Designing a nanobody against a Leptospiraceae DinB family protein

Target, a DinB family protein from a Leptospiraceae bacterium: MINVILLGHGRLTEYGAKLIADLSEEQMIAEPAPNMNHPAWVFSHLNAYLPIFQQLMKGEAFDDPKDHPFGMQSSPQSDRSIYPSKSEILETYTEGNKAAAELLKSLGVEALQKPVQLERWKTTMPDSGSALGYLMLAHHGTHLGQISAWRRALGLPSV

Starting nanobody, numbered sequentially along the chain: QVQLVESGGGLVQAGGSLRLSCTASGRTSGILLIAWFRQAPGKEREFLATVRWKGDATYYMDSVKGRFTISRDKGKNTVYLQMDSLKPEDTAVYYCTALDLKLFRWTYWGQGTQVTVSS

Predicted structure:
Amino acid sequence: MINVILLGHGRLTEYGAKLIADLSEEQMIAEPAPNMNHPAWVFSHLNAYLPIFQQLMKGEAFDDPKDHPFGMQSSPQSDRSIYPSKSEILETYTEGNKAAAELLKSLGVEALQKPVQLERWKTTMPDSGSALGYLMLAHHGTHLGQISAWRRALGLPSV
Amino acid sequence: QVQLVESGGGLVQAGGSLRLSCTASGRTSGILLIAWFRQAPGKEREFLATVRWKGDATYYMDSVKGRFTISRDKGKNTVYLQMDSLKPEDTAVYYCTALDLKLFRWTYWGQGTQVTVSS
């Protein structure tokens, strides 16, 4: 299980970095179609889960993502200035996902067997393995797929 | 390594106004955002508004948009929450918090200040 998560997550992290590497600061919020999530929001949204990965692996309580300004109840904003710079977003994304992979490797299978401390997740993601598998692979990959499609809509090459 | 201190809470009549202050000290260079949350008796803590620490960008929840204004005094390391048209349901403990850029979570919290809105 650990190796499956580490492989998939590692591949996604490398892909994610490539998806925004060639973007200008202005392109980070471009909206080529209505209601399309843009990279500044998508990557800030993904980054909001980075501390939660650490806390899930340790069985600790964590802030509900609904309360993060880029969390689950947030939506893309047209005002570029609310978001970190592209370099700040990419640094947080790369370093935070690397740290999550390193901690998972260090703790081993025990990190996947912790109780989840957020009540409303307990019925659908009852242990840390369920939550981490979903967030690091499925949620992560879904949002990167949105940016892959966003690139196409903007006329950018595939990566 | 960042301390946040709230002030300005108190008792106010419905329809009135109050201004909360949050002063940051310590190693503030890593702060991305300062925000206000509140917690009413028997309820979960809720996010209200935030402002960029190095800039002027703001974001508000719909429940307070138009009534509350978050602002910042760069020279005093202070963030304000101007609360107008107060209602009894605004009664809560109000918390200041800072989102750390590297940790990307609400890392530092003040102790809170009580706001009570009477009918």

Every structure and every effect on binding described here comes from computation, not experiment.

Trial 1. Problem: The binder's Tyr59, in CDR2, rests against the target's Gln77, and its Leu99, in CDR3, against His68 and Pro69. Evaluate Y59W with L99Y: is the predicted binder better, worse or equivalent? Solution: Far worse, so the starting design remains the incumbent. The model cannot place the binder reliably, leaving no new contacts to read. Both side chains grow, so crowding is plausible, but neither can be blamed individually.

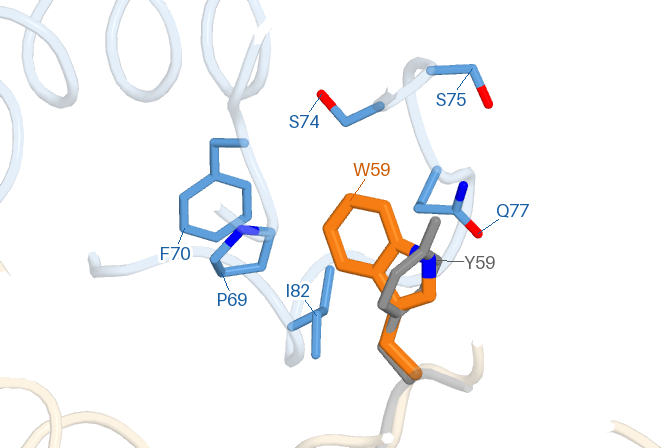
Y59W near target Pro69, Gln77 and Ile82, with the old side chain gray, the new one orange and target residues blue. Only one of the repeated predictions is pictured each time, with dashes for its possible hydrogen bonds; only those that persist from model to model count as bonds in the text.

Trial 2. Problem: The binder's Asp100, in CDR3, has no lasting contact with the target. Is the target predicted to be bound less tightly after D100P? Solution: No, more tightly, and D100P joins the incumbent. Pro100 also stays clear of the target, so contacts do not explain the gain. Proline restricts the backbone and may hold CDR3 in a useful shape.

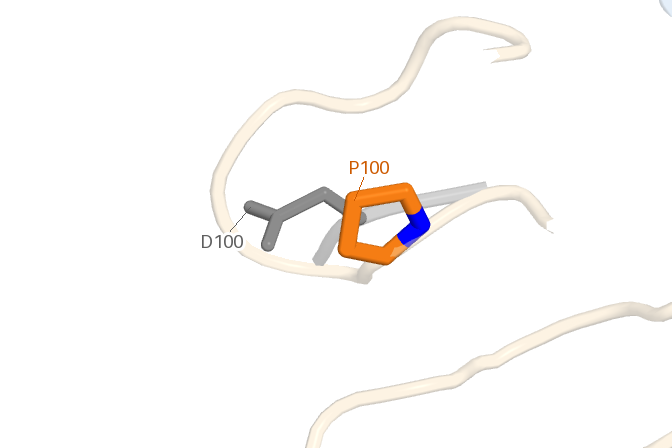
D100P, with no target residue near enough to draw.

Trial 3. Problem: The binder's Leu33, in CDR1, lies against the target's Pro69. L33Y: keep or toss, on predicted binding? Solution: Either, since binding barely changes; the incumbent stands. Tyr33 trades Pro69 for Phe70 and hydrogen-bonds to the Ile82 backbone. The binder's Leu32 and Leu101 lose target Pro84, while its Phe104 exchanges Ser44 for Thr92. Gains and losses seem to cancel.

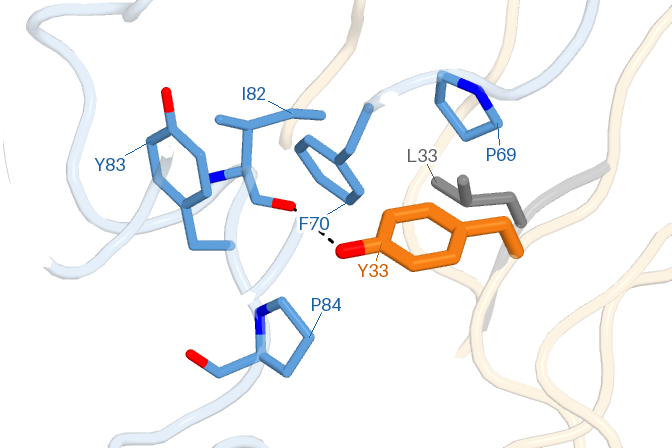
L33Y beside target Pro69, Phe70 and Ile82.

Trial 4. Problem: In the binder's CDR1, Leu32 touches the target's Pro84, while Ile34 has no stable target contact. Do L32F and I34M together improve complementarity at the interface? Solution: Yes, predicted binding improves, and both are carried forward. Phe32 keeps Pro84 and adds Phe70 and Tyr83, while Met34 remains out of contact. An aromatic ring plausibly suits these ring-bearing loop residues, though Met34 could contribute indirectly.

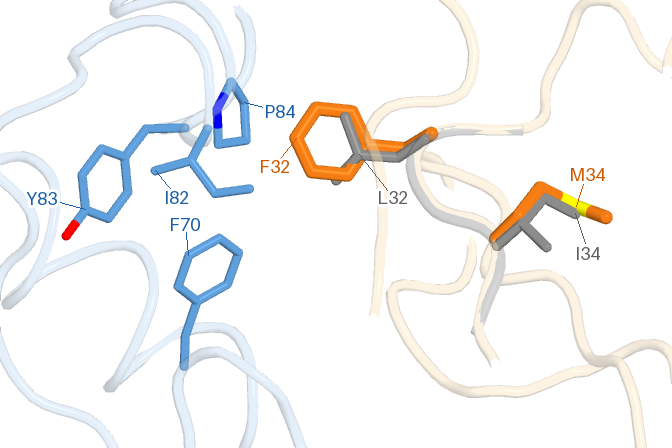
L32F and I34M, shown with target Phe70, Tyr83 and Pro84.

Trial 5. Problem: In the binder's CDR2, Arg52 hydrogen-bonds to the backbone of target Ser81 and leans on Ile82, and Tyr59 meets Gln77. Imagine a version differing from the incumbent only by R52S and Y59F. How would its predicted affinity compare? Solution: Far lower, so both are dropped. Ser52 only grazes Ser81, and Phe59 has no lasting contact. Serine is probably too short to replace arginine, and phenylalanine lacks tyrosine's hydroxyl; either could matter.

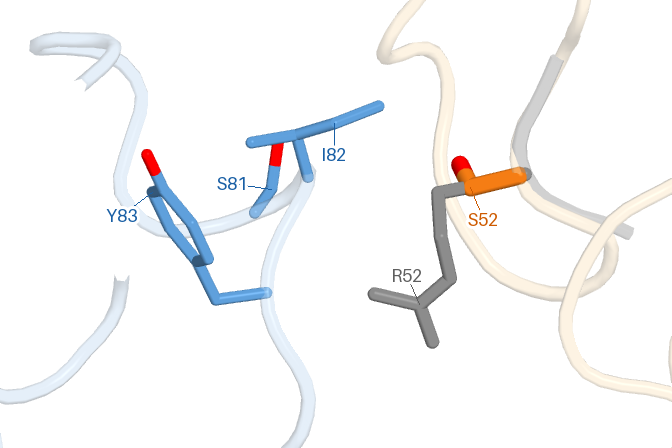
R52S near target Ser81, Ile82 and Tyr83.

Trial 6. Problem: The binder's Leu33 sits against target Pro69, and its Tyr59 against Gln77. Evaluate L33F with Y59Q: a better, worse or equivalent binder in the model? Solution: Better, and both enter the incumbent. Phe33 spans Pro69, Phe70 and Ile82. Gln59 touches Pro69 and hydrogen-bonds to its backbone and to Gln77. The binder's Thr50 also reaches Pro69, although Phe32 loses Phe70, Ala57 loses Ser81 and Phe104 loses Ser44. A ring for the greasy patch and an amide for nearby polar groups make chemical sense, but their contributions cannot be separated.

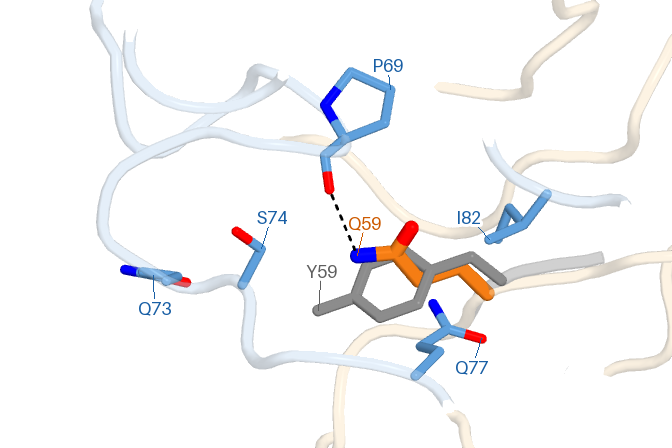
Y59Q near target Pro69, Gln77 and Ile82.

Trial 7. Problem: The binder's Arg52 engages the target's Ser81 backbone and Ile82, while Arg105, in CDR3, lies on Pro51. Is the target expected to be bound less tightly after R52Y and R105K? Solution: Yes, far less tightly, and the incumbent stays. Tyr52 retains the hydrogen bond and touches both Ser81 and Ile82, and Lys105 still meets Pro51. Elsewhere, the binder's Phe33 loses Ile82, Thr50 loses Pro69 and Gln59 loses its bond to Gln77, while Phe104 regains Ser44. The ring may unsettle its neighbors, but these shifts do not fully explain so large a drop, and Lys105 may share responsibility.

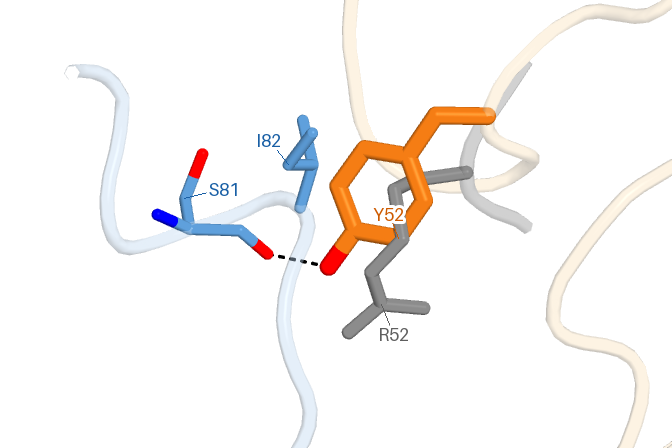
R52Y beside target Ser81 and Ile82.

Trial 8. Problem: The binder's Phe104, in CDR3, nestles among the target's helical Asn47 and Ala48 and loop residues His68 and Phe70, with its backbone hydrogen-bonded to His68. F104S: keep or toss, on computed binding? Solution: Toss; binding worsens greatly. Ser104 keeps the backbone bond but otherwise touches only Pro51, and the binder's Leu99 loses Pro69. Because the bond survives, this lone substitution points to the ring's packing as the important feature.

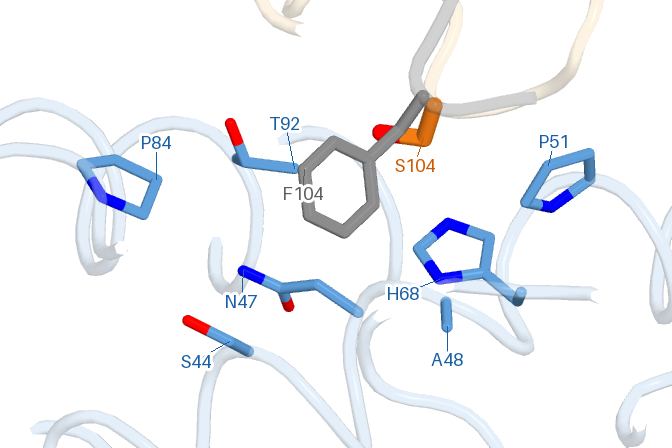
F104S near target Asn47, Ala48, Pro51 and His68.

Trial 9. Problem: The binder's Leu99 rests on target His68 and Pro69. Does L99F improve complementarity at the interface? Solution: No, predicted binding worsens, and Leu99 stays. Phe99 touches the same residues, but the binder's Thr50 and Gln59 lose hold of Pro69, including the backbone hydrogen bond. New contacts from Gln59 to Ile82 and Phe104 to Ser44 apparently do not compensate. Extra bulk may nudge this target loop away from CDR2.

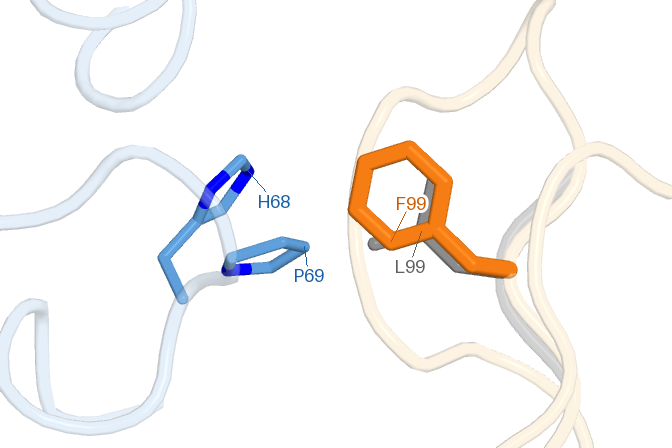
L99F beside target His68 and Pro69.

Trial 10. Problem: The binder's Phe33 covers target Pro69, Phe70 and Ile82, and its Phe104 contacts Asn47, Ala48, His68 and Phe70. Imagine the incumbent with only F33W and F104M added. How would its modelled affinity compare? Solution: Lower, so neither is kept. Trp33 has the same partners as Phe33. Met104 retains Asn47, Ala48 and the backbone bond and gains Pro51, but no longer packs against His68 or Phe70. The binder's Phe32 regains Phe70, while Leu99 loses Pro69 and Gln59 its bond to Gln77. Methionine may replace the ring only partly, though tryptophan's bulk could also cost something.

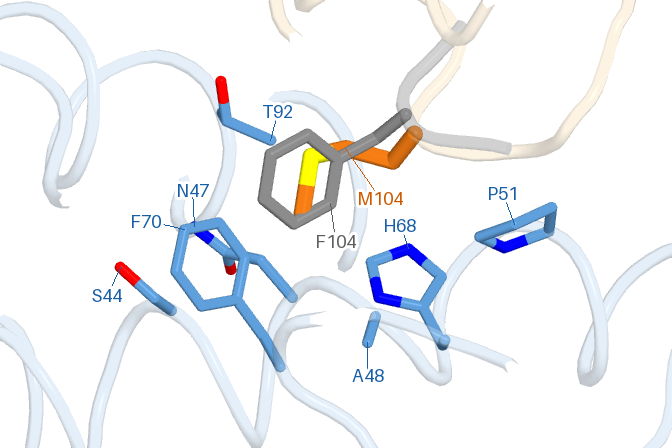
F104M among target Asn47, Ala48, Pro51, His68 and Phe70.

Trial 11. Problem: The binder's Thr58, in CDR2, only brushes target Gln77 and Ile82. Evaluate T58Q: is the predicted binder better, worse or equivalent? Solution: About equivalent, and the incumbent keeps Thr58. Gln58 is just as peripheral, which probably explains the indifference. Neighboring Gln59 loses its hydrogen bond to Gln77, suggesting that this bond alone is not decisive.

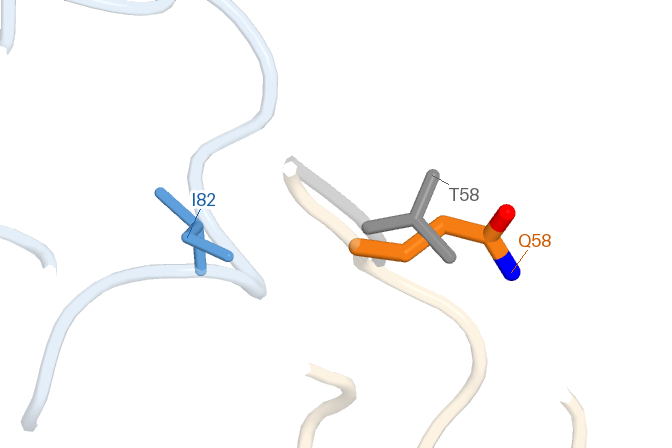
T58Q near target Ile82.

Trial 12. Problem: The binder's Leu99 touches target His68 and Pro69, while Phe104 sits between the Asn47–Ala48 helix and the His68–Phe70 loop. Does the model expect the target to be bound less tightly after L99G and F104W? Solution: Yes, much less tightly, and both are discarded. Gly99 makes no stable contact. Trp104 meets Ala48, His68 and Pro69 but lacks the backbone bond. The binder's Arg52 releases Ser81 and Ile82, and Phe32 releases Tyr83, despite a new salt bridge from Lys102 to Glu91 and a backbone bond from Trp106 to Asp63. Such scattered changes suggest that the binder shifts, through either substitution or both.

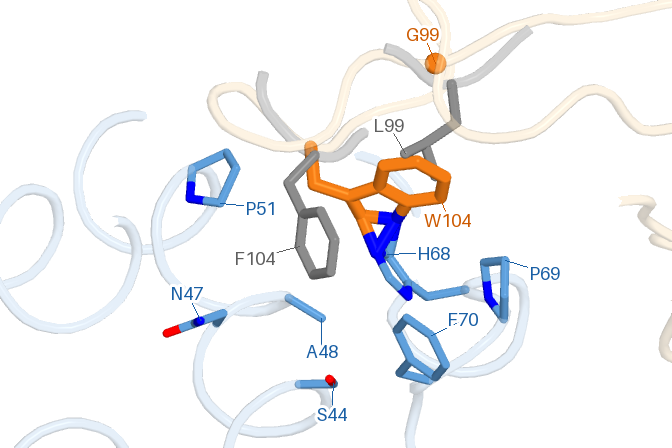
F104W and L99G near target Ala48, His68, Pro69 and Phe70.

Trial 13. Problem: The binder's Arg52 bonds to the target's Ser81 backbone and lies along Ile82. R52L: keep or toss, as far as predicted binding goes? Solution: Toss; binding worsens. Leu52 still touches Ile82, but its side chain cannot hydrogen-bond. The binder's Phe32 takes over from Phe33 at Ile82, Thr50 loses Pro69, and Gln59 loses its bond to that proline's backbone. Since Tyr52 kept the Ser81 bond in a design that also fared poorly, arginine may offer both a polar tip and a shape that suits its neighbors.

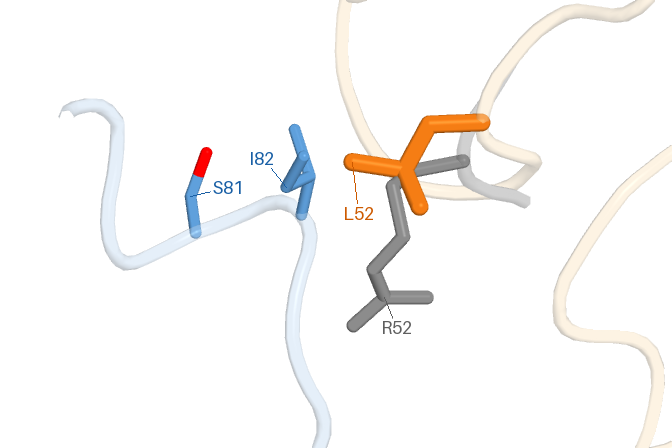
R52L beside target Ser81 and Ile82.

Trial 14. Problem: The binder's Phe104 contacts target Asn47, Ala48, His68 and Phe70, and bonds through its backbone to His68. Does F104V improve complementarity at the interface? Solution: No, computed binding worsens sharply, and Phe104 stays. Val104 reaches only Pro51, the backbone bond disappears, and the binder's Leu99 loses Pro69. Taken with serine, this suggests that a small side chain cannot fill the site, whether polar or hydrophobic.

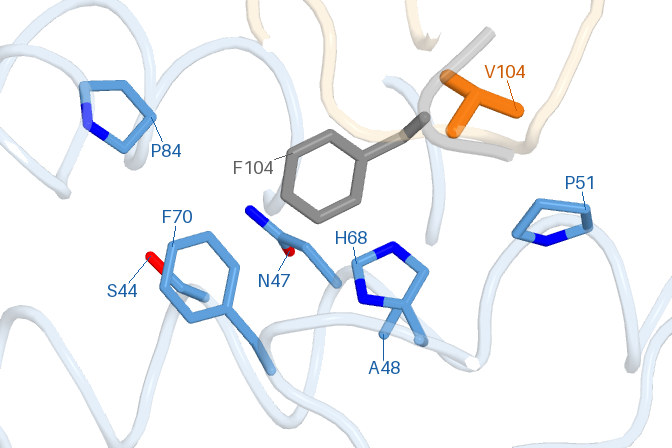
F104V near target Asn47, Ala48, Pro51, His68 and Phe70.

Trial 15. Problem: The binder's Leu101, in CDR3, lies against target Pro84 and Glu88. Imagine a version that differs from the incumbent only by L101K. How would its expected affinity compare? Solution: Lower, so Leu101 remains. Lys101 forms a salt bridge with Glu88 but gives up Pro84. The binder's Gln59 gains Ile82 and loses its Gln77 bond, and Thr50 loses Pro69. A charge pair that must compete with water may be worth less than the hydrophobic contact it replaces.

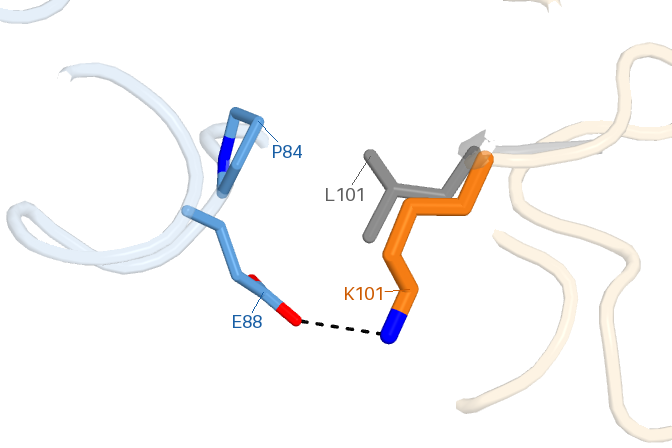
L101K beside target Pro84 and Glu88.

The best design is the incumbent from trial 6, carrying L32F, L33F, I34M, Y59Q and D100P. It is predicted to bind far better than the starting nanobody, with a confidently modelled interface.

Final sequence: QVQLVESGGGLVQAGGSLRLSCTASGRTSGIFFMAWFRQAPGKEREFLATVRWKGDATQYMDSVKGRFTISRDKGKNTVYLQMDSLKPEDTAVYYCTALPLKLFRWTYWGQGTQVTVSS

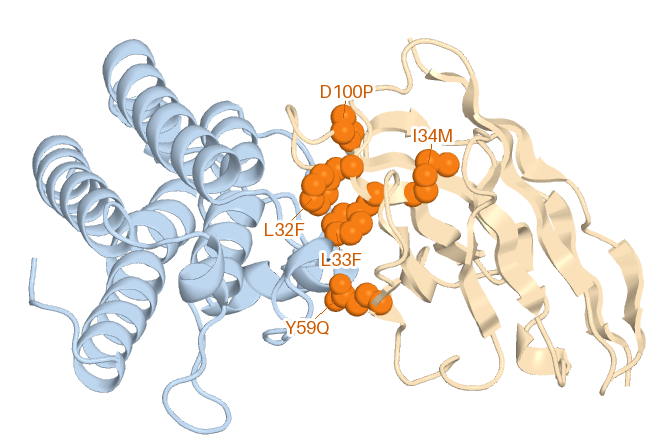
The final complex, with the target pale blue, the binder pale orange and side chains that differ from the start as orange spheres.

The predictions favor a binder that grips the target's His68–Phe70 loop and Ser81–Pro84 stretch with well-fitted hydrophobic side chains. Binder position 104 has the clearest preference, for phenylalanine between that loop and the Asn47–Ala48 helix. Leucine suits position 99 against His68 and Pro69, and position 101 against Pro84 and Glu88. Phenylalanines at 32 and 33 cover Pro69, Phe70 and Ile82–Pro84, though each arrived with a partner substitution, and proline helps at 100 without touching the target.

The favored polar contacts mostly reach the target's backbone: Arg52 to Ser81, Gln59 to Pro69, and Trp106, never varied, to Asp67. The predictions argue against small residues at 104, extra bulk at 99, replacing Arg52, and trading the packing of Leu101 for a salt bridge.